# Designing a minibinder against a DinB-like protein

The target was a DinB-like domain-containing protein from Bacillales.

Target sequence: MDSSSIMIDLLLIKYKADQKWTRKVIEQLSEEDIIWSPTPESNSIANLIAHISGAASYWFEAAYFGAPLIEDRSNEFEGGLQMSKEQALEISNKSYDCIIQVLEMMKADPKRLLEQPYLHYPTFNSALLNNQSTILEMLLHQFRHLPSHTGQIIYIAKMRKGSLMWDRNLIQHI

Starting binder sequence: MSQIPNEFGLRIFLSPRNKNFTNYAGDIEDEDGDLIDVYAKLKDDGSFKFKFDGPVSEELKEAIEKLMREVIKEVREAQ

Modelled complex:
């Protein structure tokens, strides 16, 4: 198995795990917990989910897959942003599904991971403007970024609930 | 290849949130790899309204704005 195939398999495992973590946390929350902010200047869980969705929608659905651009989108950092628990589940799952779909498609030709992406819309990524970047860099940047927001979601959830119920197999005996 | 000035080593990972390319969100990465979440709206008068998820000095805000203007200019000229 070449290096690109190993990277795809590892990224796929990690993105699927983060999607599952995010879903498991949201399932334990009330409607009020989703929109609660720790301070007036802090993001709510709703804000964080909208932020994850905005990145996935532009980078993968639109720019990578060529889906039509969204007419307009709520301000991700808007105070008092409304989102139901059902919307939070659907939006977060869909956001991760887009990234997982890219990885699944690359299994047929893993070397594409190291190629420059063809993008249907302009990039506002200065790394891509300054350097010849790869699909791997897009995935790694999002993997550095999106799980950090999952961490924020978990911490806010603990502020509200005191503790969370876990049944994830993130710690495996390997 | 790129002519975008970058005295602070900042990298923009912002993307538009609307089809007229006036609302942006994502993050800014500094040279140490620290991430700053940003929402930015380009207003009709050409100024930006920023919201950051965390404290941002005026010097850093100026650097972000300058870099954003150059990235947007470069993208528009490439079309």
């Amino acid at each position: 198995m070449d290096s690109s195939s190993i990277m795809i398999d590892l990224l796929l495992i990690k993105y699927k795990a983060d999607q599952k973590w995010t879903r498991k946390v949201i399932e334990q929350l009330s409607e009020e917990d989703i929109i609660w902010s720790p301070t007036p200047e802090s993001n709510s869980i709703a804000n964080l989910i909208a932020h994850i969705s905005g990145a996935a929608s532009y980078w993968f659905e639109a720019a990578y897959f060529g889906a039509p651009l969204i007419e307009d989108r709520s301000n991700e950092f808007e105070g008092g942003l409304q989102m139901s628990k059902e919307q939070a589940l659907e939006i977060s799952n869909k956001s991760y599904d887009c990234i997982i779909q890219v990885l699944e498609m690359m299994k047929a030709d893993p070397k594409r991971l190291l190629e420059q992406p063809y993008l249907h819309y302009p990039t506002f990524n200065s790394a891509l403007l300054n350097n010849q970047s790869t699909i791997l860099e897009m995935l790694l940047h999002q993997f550095r970024h999106l799980p950090s927001h999952t961490g924020q979601i978990i911490y806010i959830a603990k502020m509200r609930k005191g503790s969370l119920m876990w049944d994830r197999n993130l710690i495996q005996h390997i | 290849m790129s002519q975008i000035p970058n005295e602070f080593g900042l990298r923009i990972f912002l993307s538009p949130r609307n089809k007229n390319f006036t609302n942006y969100a994502g993050d800014i990465e500094d040279e140490d790899g620290d991430l700053i979440d940003v929402y930015a709206k380009l207003k009709d008068d050409g100024s930006f309204k920023f919201k950051f998820d965390g404290p941002v000095s005026e010097e850093l805000k100026e650097a972000i704005e300058k870099l954003m203007r150059e990235v947007i200019k470069e993208v528009r000229e490439a079309q």

All structures, and the effect of every change on binding, were predicted by computer rather than measured.

## The binder's sheet and the loop after its first strand

The starting binder served as the first template, the best design so far on which changes were made. Design 1 combined Gly33→Ala and Asp34→His in strand 3 with Lys51→Arg in strand 4, and predicted affinity fell. The backbone of Gly33 had hydrogen-bonded to target Arg144, which Asp34 only grazed, while Lys51 had rested against target Phe77 and bonded to its backbone. The variant could not be placed reliably on the target, so the responsible change remained unknown, and none was kept.

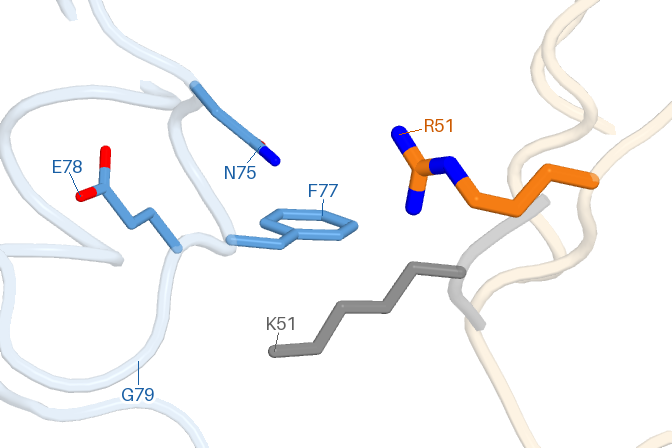
Lys51→Arg laid onto the template's pose near target Asn75 and Phe77, with the old side chain gray, the new one orange and target residues blue. These views use one predicted model apiece and draw its polar contacts as dashes; the text follows the consensus of the predictions, so the two can differ.

Design 2 made Ile12→Thr and Phe13→Gln in strand 1 and Arg17→Tyr in the following loop. It too lowered predicted affinity. In the template, Ile12 paired backbone to backbone with target Ser126, Phe13 lay against target His141, and Arg17 formed a salt bridge with target Glu76. No dependable binding geometry emerged, but losing an aromatic contact and a charge pair together was a plausible cost.

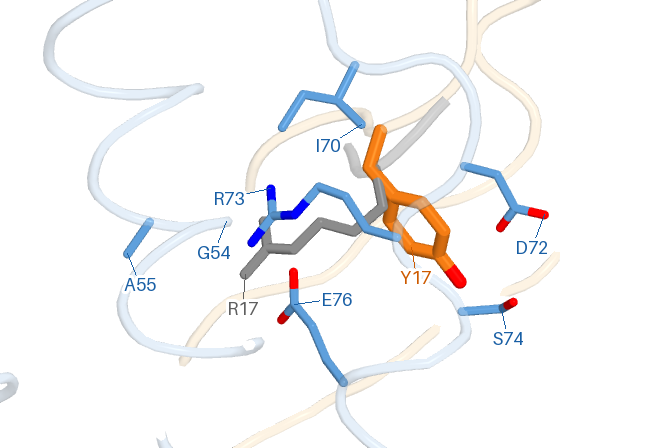
Arg17→Tyr beside target Gly54, Arg73 and Glu76.

With Phe13→Trp, Gly26→Ala and Tyr39→Trp, spread over the first three strands, design 3 raised predicted affinity and became the template. Where Phe13 had met only target His141, Trp13 also reached Trp59, Glu137 and Met138, and it hydrogen-bonded to His141. Trp39 kept the contact with target Phe77 and exchanged Asn75 for His51, while Ala26 made no lasting contact. Tryptophan offers a broad ring and an NH donor, which may have suited these partly aromatic, partly polar patches. The binder also shifted, however, and no single change could be credited.

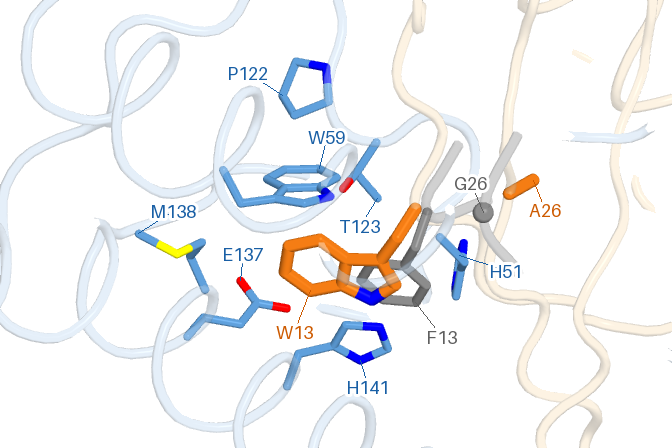
Phe13→Trp and Gly26→Ala with target His51, Trp59, Glu137, Met138 and His141.

Design 4 carried Pro16→Val, Arg17→Gln, Lys19→Arg and Asp27→Lys. Predicted affinity fell sharply. Pro16 had sat against target Tyr58 and Leu69, Arg17 had paired with target Glu76, and Lys19 had touched target Glu71. In strand 2, Asp27 had hydrogen-bonded to target His141 and His145. Lysine reverses that residue's charge and cannot accept hydrogen bonds as a carboxylate does, but without a trustworthy model of the complex this was only one possible cause.

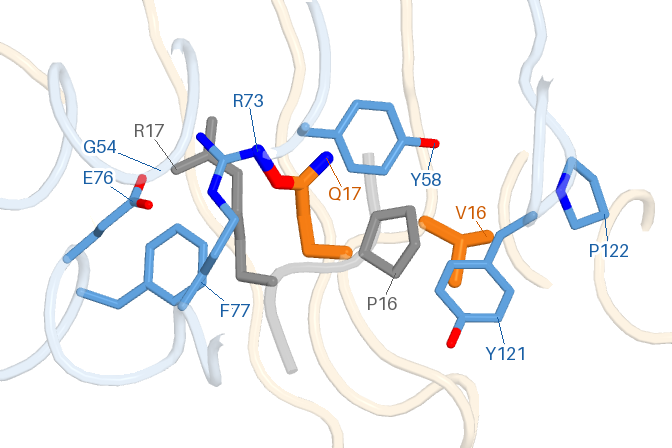
Arg17→Gln and Pro16→Val near target Gly54, Tyr58 and Glu76.

Leu14→Trp, Pro16→Ile, Asp27→Thr and Val71→Asn made up design 5, which also brought a large fall in predicted affinity. Leu14 had only brushed target Tyr58, Trp59 and Tyr121, and Val71, in the binder's helix, had given target Phe124 a nonpolar partner. The new contacts could not be established. Both this design and the previous one removed the rigid Pro16 and the acidic Asp27, which suggested that one or both mattered, though neither was isolated.

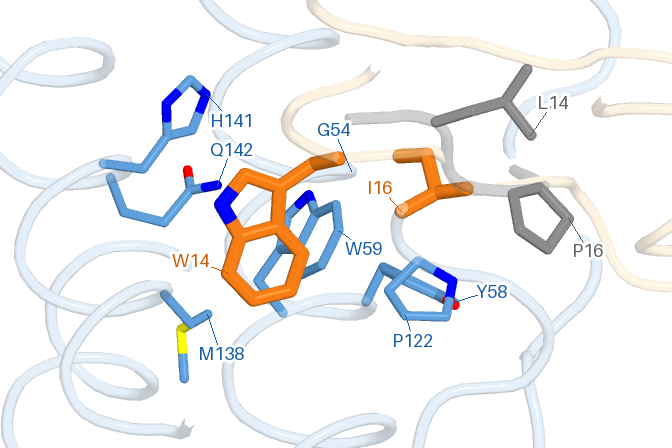
Leu14→Trp and Pro16→Ile laid onto the template's pose, near target Tyr58, Trp59 and Pro122.

## Around target Glu76 and Phe77

Design 6 made a single change in strand 1, Ser15→Arg, and predicted affinity dropped. The small serine had fitted against target Tyr58 and Trp59. Arginine reached further, hydrogen-bonding to target His51, touching Gly54 and Tyr58, and forming a salt bridge with Glu76. Meanwhile binder Arg17 lost target Gly54, and binder Pro16 and Phe21 lost target Leu69. The two arginines may have competed for one site, so that attractive new contacts came at their neighbours' expense.

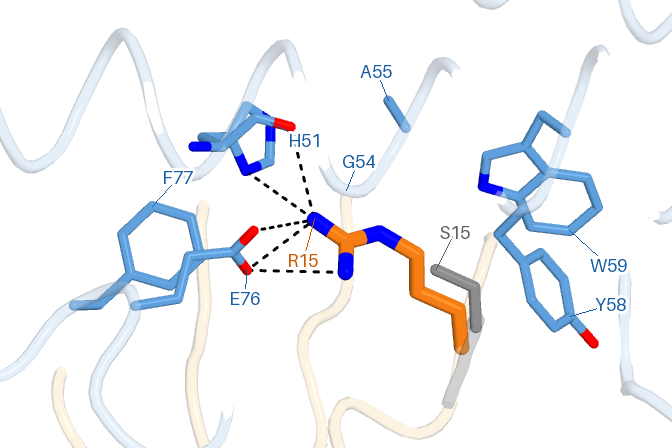
Ser15→Arg among target His51, Gly54, Tyr58 and Glu76.

In design 7, Lys41→Glu in strand 3 lifted predicted affinity and was carried forward. Lys41 had no stable partner on the target, and Glu41 only skimmed target Asn75 and Phe77, although nearby binder Trp39 gained contact with target Glu76. The contacts did not clearly explain the rise; reversing the charge may have acted indirectly.

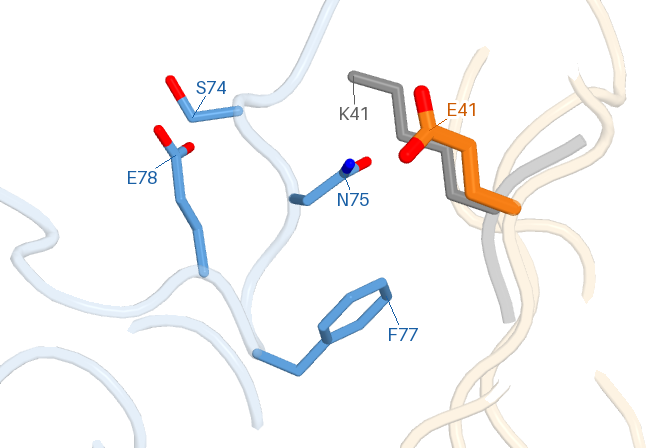
Lys41→Glu near target Asn75 and Phe77.

Design 8 joined Arg11→Gln, Asp37→Thr and Trp39→Gln, and predicted affinity declined. Binder position 11 was marginal to the interface both before and after. Asp37 had hydrogen-bonded to target His145 and His149, and Trp39 had spanned target His51, Glu76 and Phe77, with a hydrogen bond to Glu76. Their replacements touched only Phe77. The loss of these strand 3 interactions was a likely explanation, although the changes were not tested separately.

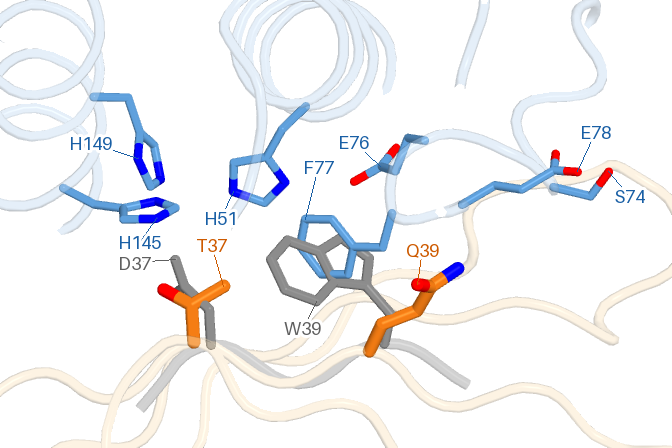
Trp39→Gln and Asp37→Thr with target His51, Glu76, Phe77, His145 and His149.

Arg17→Leu, alone in design 9, reduced predicted affinity. Leucine lay against target Arg73 and Phe77 and made a backbone hydrogen bond with Arg73, but it could not replace the salt bridge to target Glu76. Binder Trp39 also lost its packing against that glutamate. The new contacts apparently did not make up for leaving Glu76 without a positive partner.

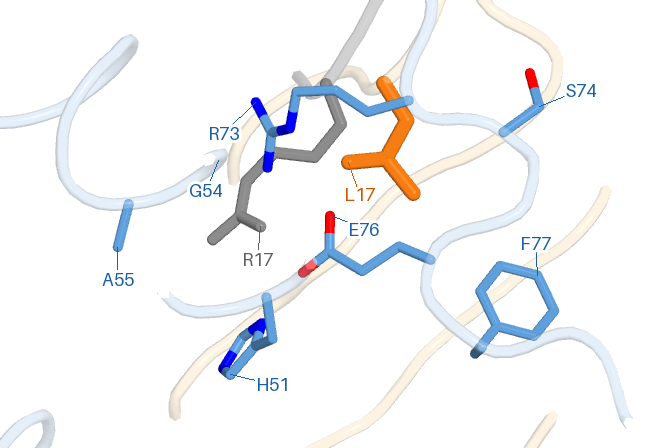
Arg17→Leu beside target Arg73, Glu76 and Phe77.

Design 10 repeated Ser15→Arg, now on the template containing Glu41, and predicted affinity again fell. Arg15 once more bonded to target His51 and Glu76, and binder Arg17 once more lost target Gly54. The binder shifted as well, parting its Pro16 from target Leu69 and its Trp39 from target His51. The repetition supported the idea that the arginines crowded each other.

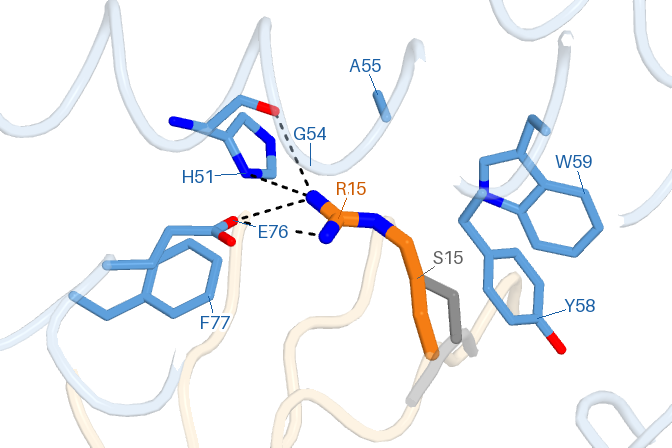
Ser15→Arg with target His51, Ala55, Tyr58, Trp59 and Glu76.

After Lys51→Leu in design 11, predicted affinity was lower than the template's. Leucine preserved the packing against target Phe77 but had no amino group to bond with its backbone. Binder Trp39 also lost its contact with target His51 and its hydrogen bond to Glu76. Lysine seemed to serve here through both its hydrocarbon stem and its polar tip.

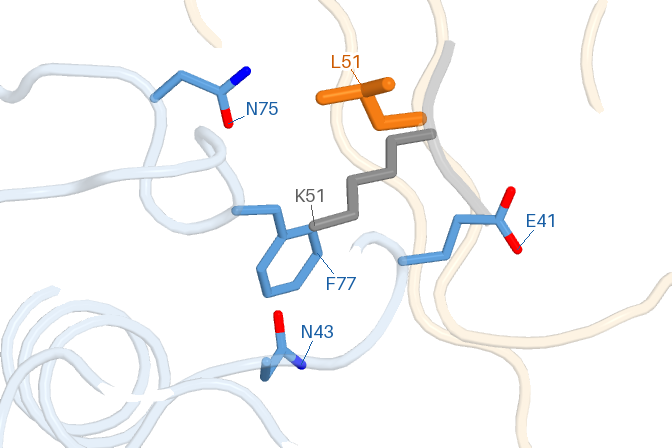
Lys51→Leu near target Asn43 and Phe77.

Design 12 brought together Trp13→Ile, Arg17→Gln and Lys49→Met, and predicted affinity fell steeply. Trp13 had covered target Trp59, Phe124, Glu137 and His141, and Arg17 had supplied the salt bridge to target Glu76, whereas Lys49 in strand 4 hardly reached target Phe77. The variant's placement was too uncertain to interpret. Isoleucine was probably too small to cover the same patch, but its effect could not be separated from those of the other changes.

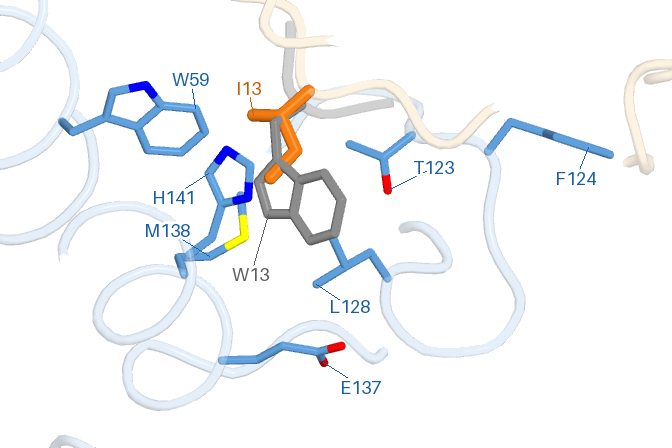
Trp13→Ile among target Trp59, Phe124, Glu137 and His141.

Design 13 isolated Arg17→Gln, which lowered predicted affinity. Glutamine still touched target Glu76 and hydrogen-bonded to it, but the salt bridge and the contact with target Gly54 were gone. A neutral donor thus appeared to be an incomplete substitute for a charge. The fall was smaller than in designs 4 and 12, suggesting that their other changes had added to the damage.

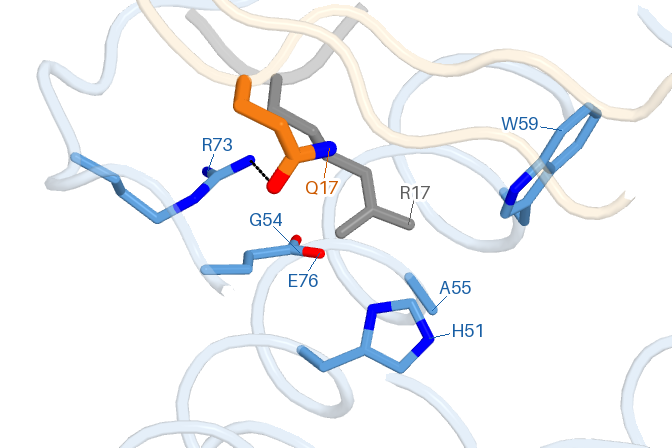
Arg17→Gln beside target Gly54 and Glu76.

Arg17→Pro followed in design 14, and predicted affinity went down. Proline met target Glu71 instead of Gly54 and Glu76. The binder moved, and its Ser15 left target Tyr58 and Trp59 while its Pro16 left target Leu69. Besides removing the charge, a second consecutive proline may have forced the loop into a less suitable shape.

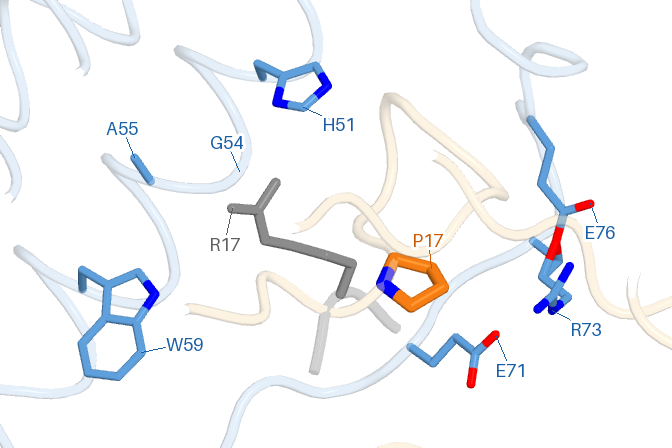
Arg17→Pro with target Gly54, Glu71 and Glu76.

## The target helix bearing His141 and Arg144

Design 15 introduced Glu29→Leu in strand 2, with a fall in predicted affinity. Glu29 had formed a salt bridge with target Arg144, whereas leucine made only glancing contact with Arg144 and His141. Gains elsewhere, including a salt bridge from binder Arg11 to target Glu137, came alongside the separation of binder Trp39 from target Glu76. Position 29 appeared to benefit more from a complementary charge than from a nonpolar surface.

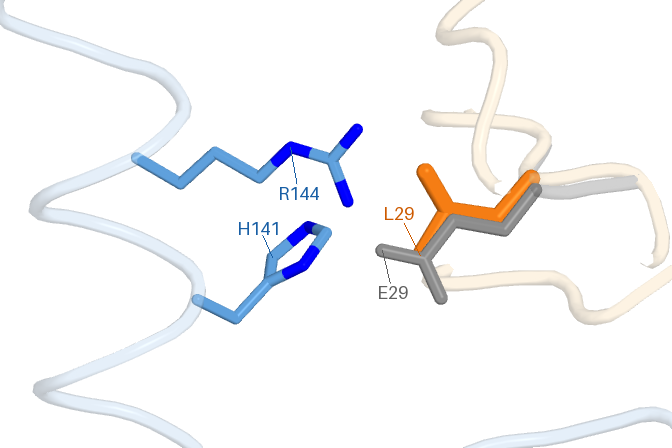
Glu29→Leu facing target His141 and Arg144.

On the same strand, Asp27→Glu increased predicted affinity, making design 16 the template. Aspartate had hydrogen-bonded to target His141 and His145. Glutamate bonded to target His141 and Gln142 while still lying against both histidines. Unlike the lysine and threonine tried earlier, it kept the negative charge, and its extra methylene may have positioned that charge better. The loop adjusted too, with binder Arg17 gaining a backbone hydrogen bond to target Arg73, so the benefit was not necessarily all local.

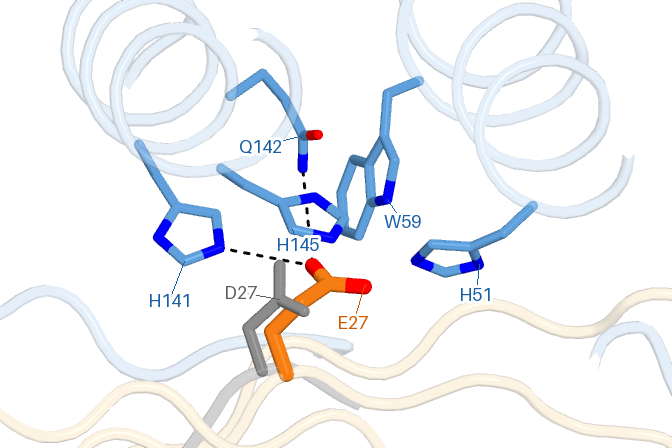
Asp27→Glu with target His141, Gln142 and His145.

## The surface between target His51 and Phe77

Design 17 combined Ser15→Arg, Arg17→Leu, Asn23→Phe and Tyr24→Phe. Predicted affinity rose, and all four changes were kept. Where Ser15 had touched target Tyr58 and Trp59, Arg15 lay along Gly54, Ala55 and Tyr58, hydrogen-bonded to His51 and took over the salt bridge to Glu76. Leu17 retained the backbone bond to target Arg73 and settled against Arg73, Glu76 and Phe77. In strand 2, Phe23 traded asparagine's bond to the target Arg73 backbone for contact with Ser74 and Phe77, while position 24 had no persistent contact before or after. The binder also shifted, bringing its Ile4 and Asn6 against target Leu128.

Ser15→Arg and Arg17→Leu had each lowered predicted affinity alone. Together they may have solved each other's problem, with leucine relieving the crowding and Arg15 replacing the lost charge. This remained an inference, because two other changes accompanied them and the template now held Glu27.

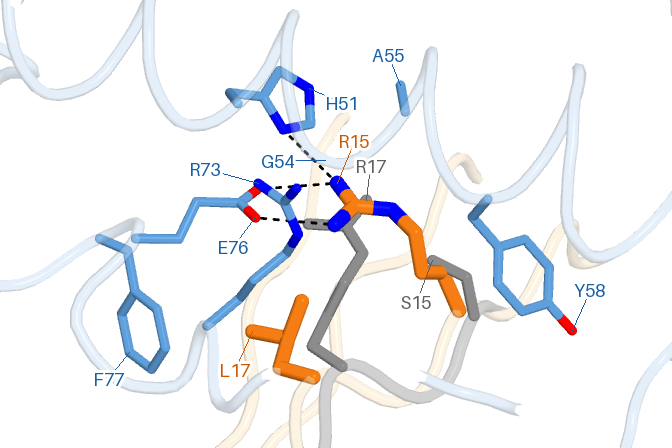
Arg17→Leu and Ser15→Arg among target His51, Tyr58, Arg73, Glu76 and Phe77.

## The interface as a whole

Design 17 was the best overall, with predicted affinity far above that of the starting binder and a confidently modelled interface. It carried Phe13→Trp, Ser15→Arg, Arg17→Leu, Asn23→Phe, Tyr24→Phe, Gly26→Ala, Asp27→Glu, Tyr39→Trp and Lys41→Glu.

Final binder sequence: MSQIPNEFGLRIWLRPLNKNFTFFAAEIEDEDGDLIDVWAELKDDGSFKFKFDGPVSEELKEAIEKLMREVIKEVREAQ

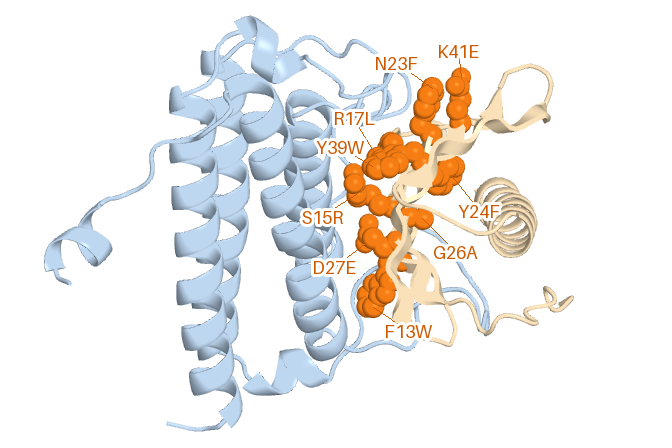
The whole final complex, with the target pale blue, the binder pale orange and side chains that differ from the start shown as orange spheres.

The predictions favored large aromatic side chains at binder positions 13 and 39, with one tryptophan against target Trp59, Met138 and His141 and the other against target His51 and Phe77, although neither was tested alone. They favored acidic residues facing the target's histidine-rich helix: Glu27 for His141 and Gln142, Glu29 for Arg144, and probably Asp37 for His145 and His149. Lysine was preferred to leucine at binder position 51, and glutamate to lysine at 41, the latter for unclear reasons. In the final model, binder Ile12, Leu14 and Val71 also formed a nonpolar surface for target Leu128 and Leu129.

Near target Glu76, the predictions favored a single arginine, supplied either from binder position 17 or, in the best design, from position 15 with Leu17 and Phe23 nearby. They weighed against placing arginine at both positions or at neither, against replacing Glu29 or Lys51 with leucine, and most strongly against combinations that removed Trp13, or Pro16 together with the acid at position 27.